User: What surface of the target does the nanobody cover?

Model: It lies across helices, strands and connecting loops of an ABM domain-containing protein from Gammaproteobacteria, a patch mixing hydrophobic and charged side chains. The structures and binding effects described here are inferred by computation, not observed.

User: Here are the sequences, each numbered sequentially rather than by an antibody scheme.

Target: MIIVKGSFPIKEDEQPDALALVQALASASRGERGCLAYEVYLQADAPRVIMVWQQWSNLDALEIHFGSEHVGAFLDAIPDMIDGDVTSARFDVSSMDGDPIVEEVGEIVPMVLADNIILH

Starting nanobody: QVKLEESGGGLVQAGGSLRLSCAASERSVIRITTAWFRQAPGAEREFVAVIGYFDGRTYYADSVKGRFTISRDNAKVTVYLQMNNLKREDTAVYFCAVDLGFDIQTNPEYYNYWGQGTQVTVSS

Structure prediction before any mutation:
């Protein structure tokens, strides 16, 4: 199982339109084979920051997702609305033994980090 | 199924220039974090350059900084590596790779999709 977390800081005057784009992306993505969850959140202290929480059954499902027309449409529309650094994390969950999926939410898991992760 | 295809390799004299191209079978895939790696015979695959997902953010290995430029076309269908002032130590097979994520990544283990490679040979 693969978990993907993304954070999108949005221009204050673009936030409602950006949220609509992210919600459309989430709605289309939930219809994909292998999408186990695709949830949209606002950062409580900074609602201009939109967070997505994604769960995918395997890497092949995530590959098909990134190649989809609805991701392409999102990528065409969102860049002019961004204000700040887009960040993400991908977690490869190889074991589910005894651990609730909720405990992995919101953690930055360094086991997917290389020696050299450069955020700009 | 994502397929990556490199082109533009060849034989060039030291101090010369080449431009490599990377094309993806799926348009939106090449718009994600895309990198160039290289491998000389008997060596490990090493990072060369990466272009980020948003704003075209770029990062370069120290050995190529100031000589190489990674770019993406306006249609987001091709990633280029412009290689200037080539040196004999730049001789390698050059690989295009895509990471299914948003972060700048320099470790080859994070890249899920790889092209077949294109040979670059720099002669004296």
């Amino acid at each position: 199982m693969i978990i993907v977390k993304g954070s999108f800081p949005i221009k204050e005057d673009e936030q409602p339109d950006a949220l609509a784009l992210v919600q459309a992306l989430a709605s289309a993505s939930r219809g994909e084979r292998g999408c186990l969850a695709y949830e949209v959140y606002l950062q409580a202290d900074a609602p201009r920051v939109i967070m997505v929480w994604q769960q995918w059954s395997n890497l092949d499902a995530l590959e098909i997702h990134f190649g989809s027309e609805h991701v392409g449409a999102f990528l065409d529309a969102i860049p002019d609305m961004i204000d700040g650094d887009v960040t993400s994390a991908r977690f490869d969950v190889s074991s589910m033994d005894g651990d609730p999926i909720v405990e992995e939410v919101g953690e930055i898991v360094p086991m997917v980090l290389a020696d050299n992760i450069i955020l700009h | 199924q994502v397929k990556l295809e490199e082109s533009g390799g060849g034989l060039v004299q030291a101090g010369g220039s080449l431009r490599l191209s990377c094309a993806a079978s799926e348009r939106s895939v090449i718009r994600i974090t895309t990198a160039w790696f290289r491998q000389a015979p008997g060596a490990e695959r090493e990072f060369v350059a990466v272009i980020g997902y948003f704003d075209g953010r770029t990062y370069y290995a120290d050995s190529v900084k100031g000589r190489f430029t990674i770019s993406r076309d306006n249609a987001k269908v091709t990633v280029y590596l412009q290689m200037n002032n080539l040196k004999r130590e730049d001789t390698a097979v050059y690989f295009c790779a895509v990471d299914l994520g948003f972060d700048i990544q320099t470790n080859p283990e994070y890249y899920n999709y790889w092209g077949q490679g294109t040979q670059v040979t720099v002669s004296s």

Each step mutates the parent, the best nanobody so far. What does Asp103 to Ser in CDR3 do?

Model: It is predicted to be neutral, so the parent stays. Serine keeps the hydrogen bond to the backbone of target Ser88 but loses the packing there, and the pose shifts. The negative charge seems dispensable.

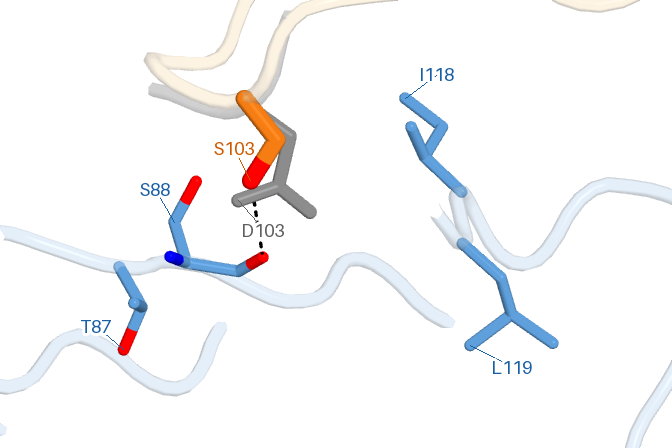
Asp103 to Ser near target Thr87 and Ser88, with the old side chain gray, the new one orange and target residues blue. Dashes in these pictures mark polar contacts in a single prediction; a bond that most other predictions lack is treated as absent in the text.

User: What about Phe54 to Val in CDR2, with Tyr110 to Ile in CDR3?

Model: The pair comes out ahead in the prediction and becomes the parent. Phenylalanine touched target Ile82 and Val86; in a shifted pose, valine also reaches Phe8 and Ile78, perhaps because it fits this hydrophobic patch more easily. Ile110 gains a backbone hydrogen bond to target Arg90, which tyrosine only grazed. Neither mutation can be credited alone.

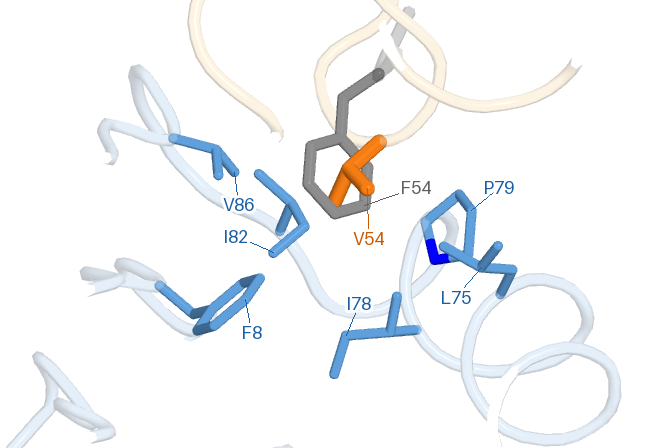
Phe54 to Val near target Phe8, Ile78, Ile82 and Val86.

User: And Glu26 to Leu with Ser28 to Gly, both in CDR1?

Model: Together they are predicted to be deleterious and are dropped. Leu26 rests against target Glu63, whereas glutamate only brushed Gly67. Ser28 skimmed several target residues, while glycine skims just Phe66. A greasy group beside a charge, or a floppier loop, may be the cost.

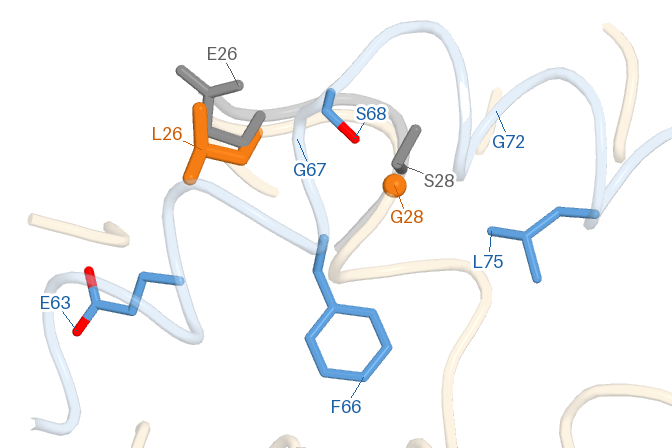
Glu26 to Leu and Ser28 to Gly near target Glu63, Phe66 and Gly67.

User: How does Ile32 to Asn in CDR1 fare with Tyr113 to Ile in CDR3?

Model: This design comes out behind in the prediction, leaving the parent unchanged. Ile32 lay against target Phe66, which polar asparagine hardly reaches. Ile113 loses tyrosine's hydrogen bond and packing with target Glu63. Either loss could matter.

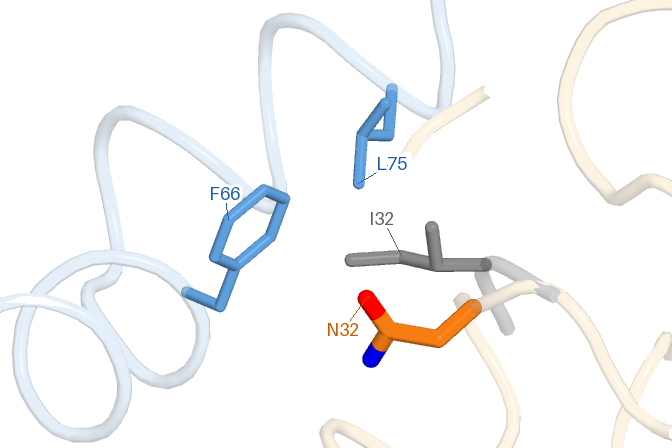
Ile32 to Asn near target Phe66 and Leu75.

User: What about Ser28 to Thr with Asp103 to Val?

Model: The predicted effect is deleterious, so neither is kept. Threonine makes firmer contact than serine with target Phe66 and Gly67. Valine still meets target Thr87 and Ser88, but the backbone hydrogen bonds from binder positions 102 and 103 to Ser88 disappear. Weaker pairing with that strand may outweigh the gain.

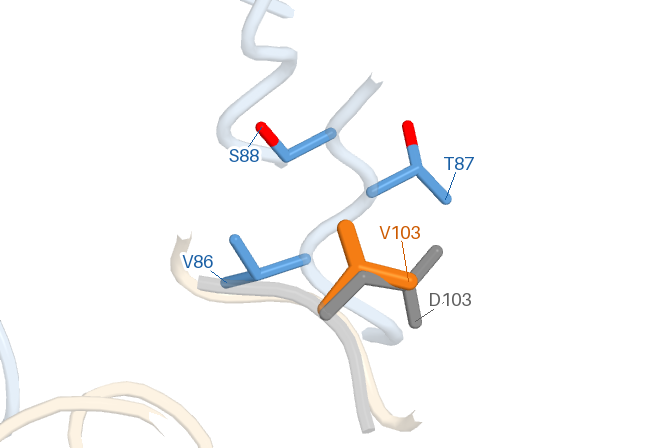
Asp103 to Val near target Val86, Thr87 and Ser88.

User: And Tyr113 to Met alone?

Model: It comes out level in the prediction, and tyrosine stays. Methionine gives up the hydrogen bond and packing with target Glu63, while binder Tyr53 gains a hydrogen bond to the backbone of target Leu75. The Glu63 contact looks replaceable, which casts some suspicion on Ile32 to Asn in the earlier pair.

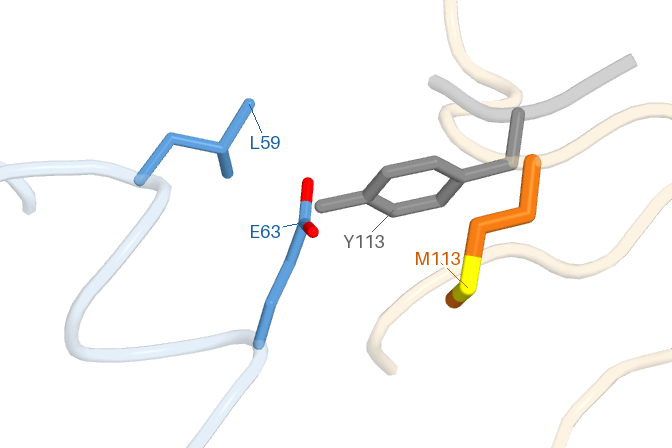
Tyr113 to Met near target Leu59 and Glu63.

User: What happens with Asp55 to Pro in CDR2 and Asp103 to His?

Model: They are predicted to be deleterious and are discarded. Asp55, though close to the like-charged target Asp85, hydrogen-bonded to the backbone of target Val86; proline makes no lasting contact. Histidine keeps target Thr87 but loses Ser88. Binder Val54 also leaves target Phe8, Ile78 and Ile82, so proline may be distorting CDR2.

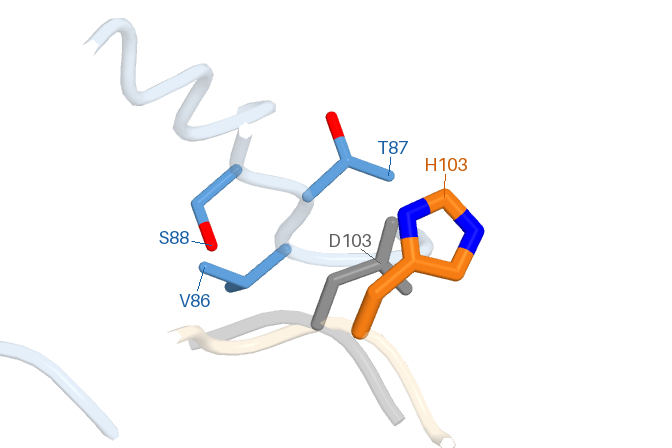
Asp103 to His near target Val86, Thr87 and Ser88.

User: What about Ser28 to Asn with Gly52 to Asn in CDR2?

Model: This pair comes out far ahead in the prediction and is the new parent. Where serine made only glancing contact, Asn28 hydrogen-bonds to the backbone of target Phe66 and Ser68 and leans on Leu75. Its longer amide side chain plausibly suits that exposed backbone. Asn52 just brushes target Val86, where glycine had no stable contact, but could contribute by shaping its loop.

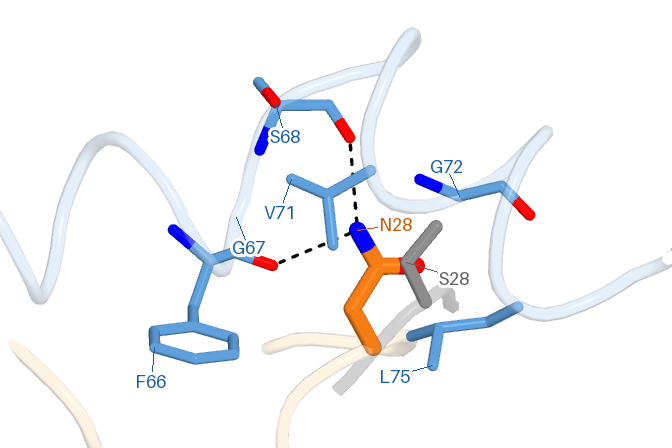
Ser28 to Asn near target Phe66, Ser68 and Leu75.

User: And Phe102 to Ile in CDR3?

Model: It is predicted to be strongly deleterious, so phenylalanine stays. The ring spanned target Phe8, Leu75 and Val86. Isoleucine keeps Phe8, Val86 and the backbone hydrogen bond to Ser88, but misses Leu75. A broad ring probably fills this space better, although the contacts don't explain so large a drop.

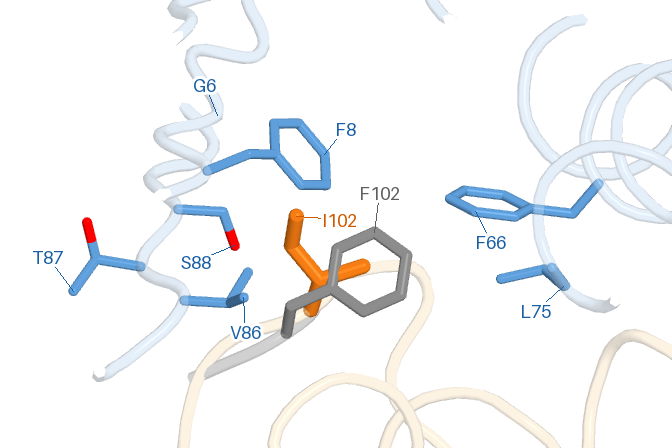
Phe102 to Ile near target Phe8, Leu75, Val86 and Ser88.

User: What does Tyr113 to Phe do?

Model: The prediction is neutral, and the parent stands. Both rings lie against target Glu63, and tyrosine makes no hydrogen bond there in this parent, so removing its hydroxyl seems to cost little.

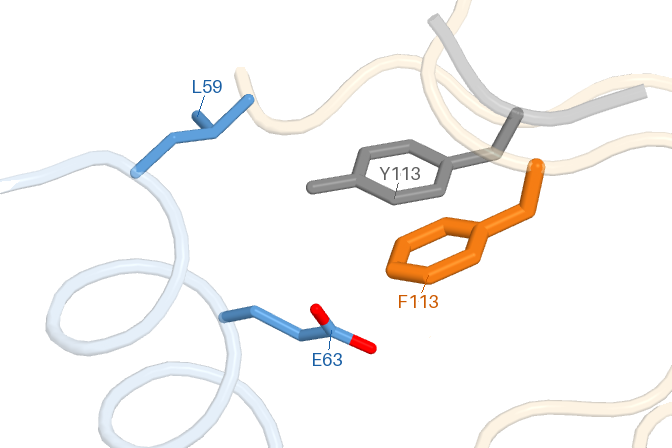
Tyr113 to Phe near target Leu59 and Glu63.

User: How about Phe102 to Val?

Model: Valine comes out behind in the prediction and is dropped. It retains the backbone hydrogen bond to target Ser88 but none of the ring's packing with Phe8, Leu75 and Val86, suggesting it is too small. The contacts don't show why it suffers less than isoleucine.

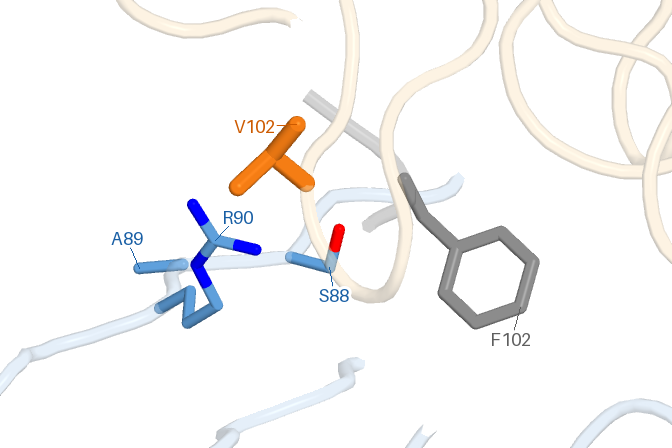
Phe102 to Val near target Ser88, Ala89 and Arg90, with the old binder laid onto the new pose.

User: And Phe102 to Leu with Asp103 to Ala?

Model: The combination is predicted to be deleterious and is not kept. Leucine reaches target Phe8 and Val86 but loses Leu75 and the backbone hydrogen bond to Ser88. Alanine still touches target Ser88, without aspartate's hydrogen bond or its contact with Thr87. Losing the ring is a likely cause, though it is not isolated here.

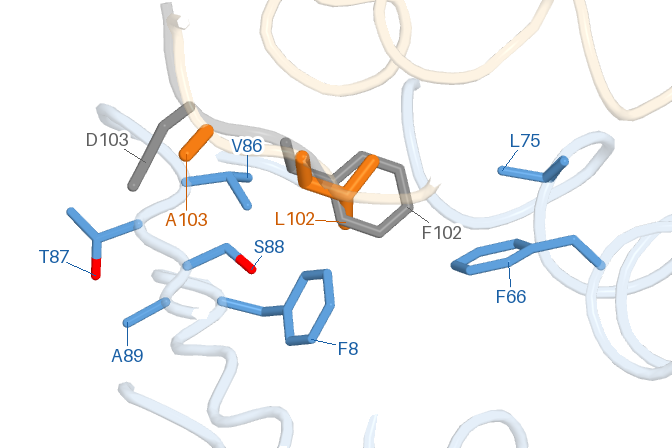
Phe102 to Leu and Asp103 to Ala near target Phe8, Leu75, Val86 and Ser88.

User: What about Asn28 to Gly?

Model: It comes out behind in the prediction, so asparagine remains. Glycine loses the hydrogen bonds to the backbone of target Phe66 and Ser68, along with the Leu75 contact. Since Asn52 is still present, this supports a contribution from Asn28 itself.

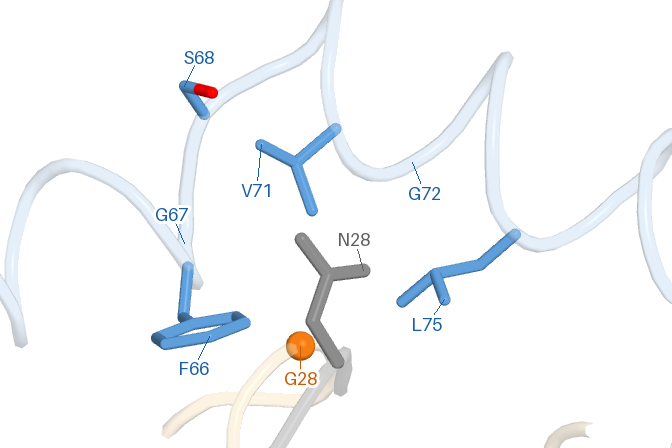
Asn28 to Gly near target Phe66, Ser68 and Leu75.

User: And Val29 to Phe in CDR1?

Model: It is predicted to be beneficial and joins the parent. Valine had no consistent contact, whereas phenylalanine reaches target Glu63 and Phe66, probably covering more of the helix surface. Nearby, binder Leu100 regains target Leu62, and binder Asn112 meets target Leu59.

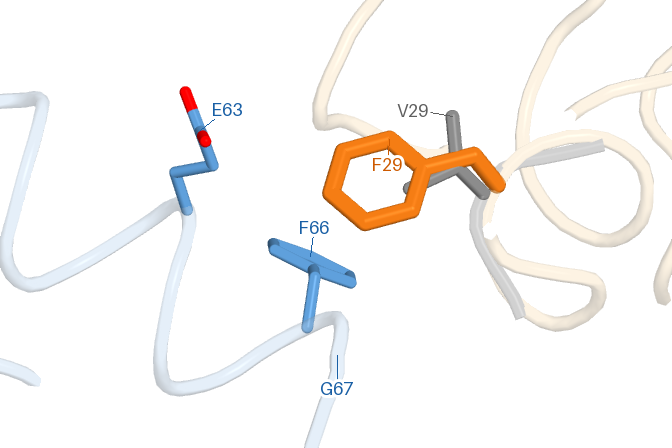
Val29 to Phe near target Glu63, Phe66 and Gly67.

User: What about Asp99 to Leu with Asp103 to Ala, both in CDR3?

Model: They are predicted to be neutral, and the parent is retained. Leucine gives up aspartate's salt bridge with target Arg90 and finds no other partner. Position 103 trades contact with target Thr87 for a backbone hydrogen bond to Ser88. The salt bridge may be worth little, or the gain may offset its loss.

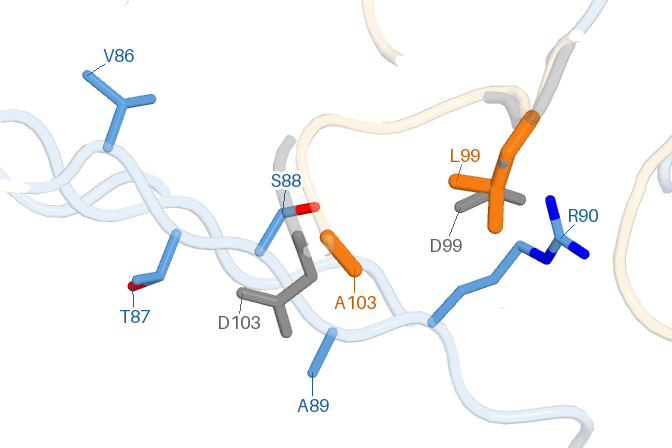
Asp99 to Leu and Asp103 to Ala near target Thr87, Ser88 and Arg90.

User: Which design is best overall?

Model: The one carrying Ser28 to Asn, Val29 to Phe, Gly52 to Asn, Phe54 to Val and Tyr110 to Ile. It comes out far ahead of the start in the prediction, with a confidently modelled interface.

Final nanobody: QVKLEESGGGLVQAGGSLRLSCAASERNFIRITTAWFRQAPGAEREFVAVINYVDGRTYYADSVKGRFTISRDNAKVTVYLQMNNLKREDTAVYFCAVDLGFDIQTNPEIYNYWGQGTQVTVSS

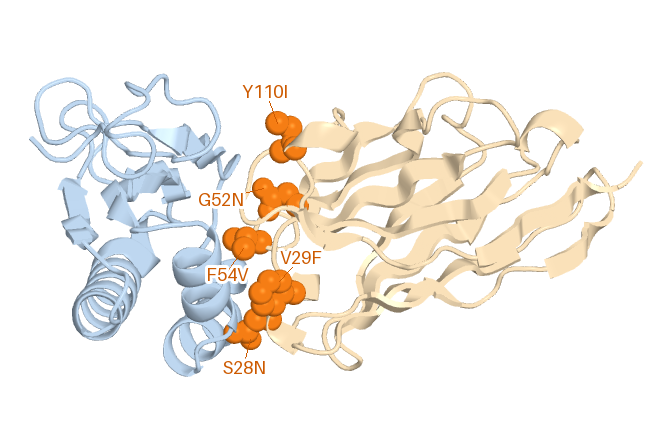
The final complex, with the target pale blue, the binder pale orange and side chains that differ from the start as orange spheres.

User: What does this target want from a binder?

Model: The predictions favor hydrophobic cover for its nonpolar patch, bordered by hydrogen bonds to its backbone. The clearest preferences are phenylalanine at binder position 102, against target Phe8, Phe66, Leu75 and Val86; phenylalanine at 29, over target Glu63 and Phe66; and asparagine at 28, bonding to the backbone of target Phe66 and Ser68.

Binder Val54, against target Ile78, Ile82 and Val86, is favored only as part of a pair, as are Asn52 and Ile110. Binder Leu100's contacts with the helix and the salt bridges from binder Arg31 and Arg57 to target Asp76 and Asp85 are present but untested. Binder position 113 tolerates methionine or phenylalanine, and 103 tolerates serine.

The predictions argue against smaller aliphatic side chains at binder position 102 and glycine at 28. On weaker evidence from paired mutations, they also discourage asparagine at 32, proline at 55, and valine or histidine at 103.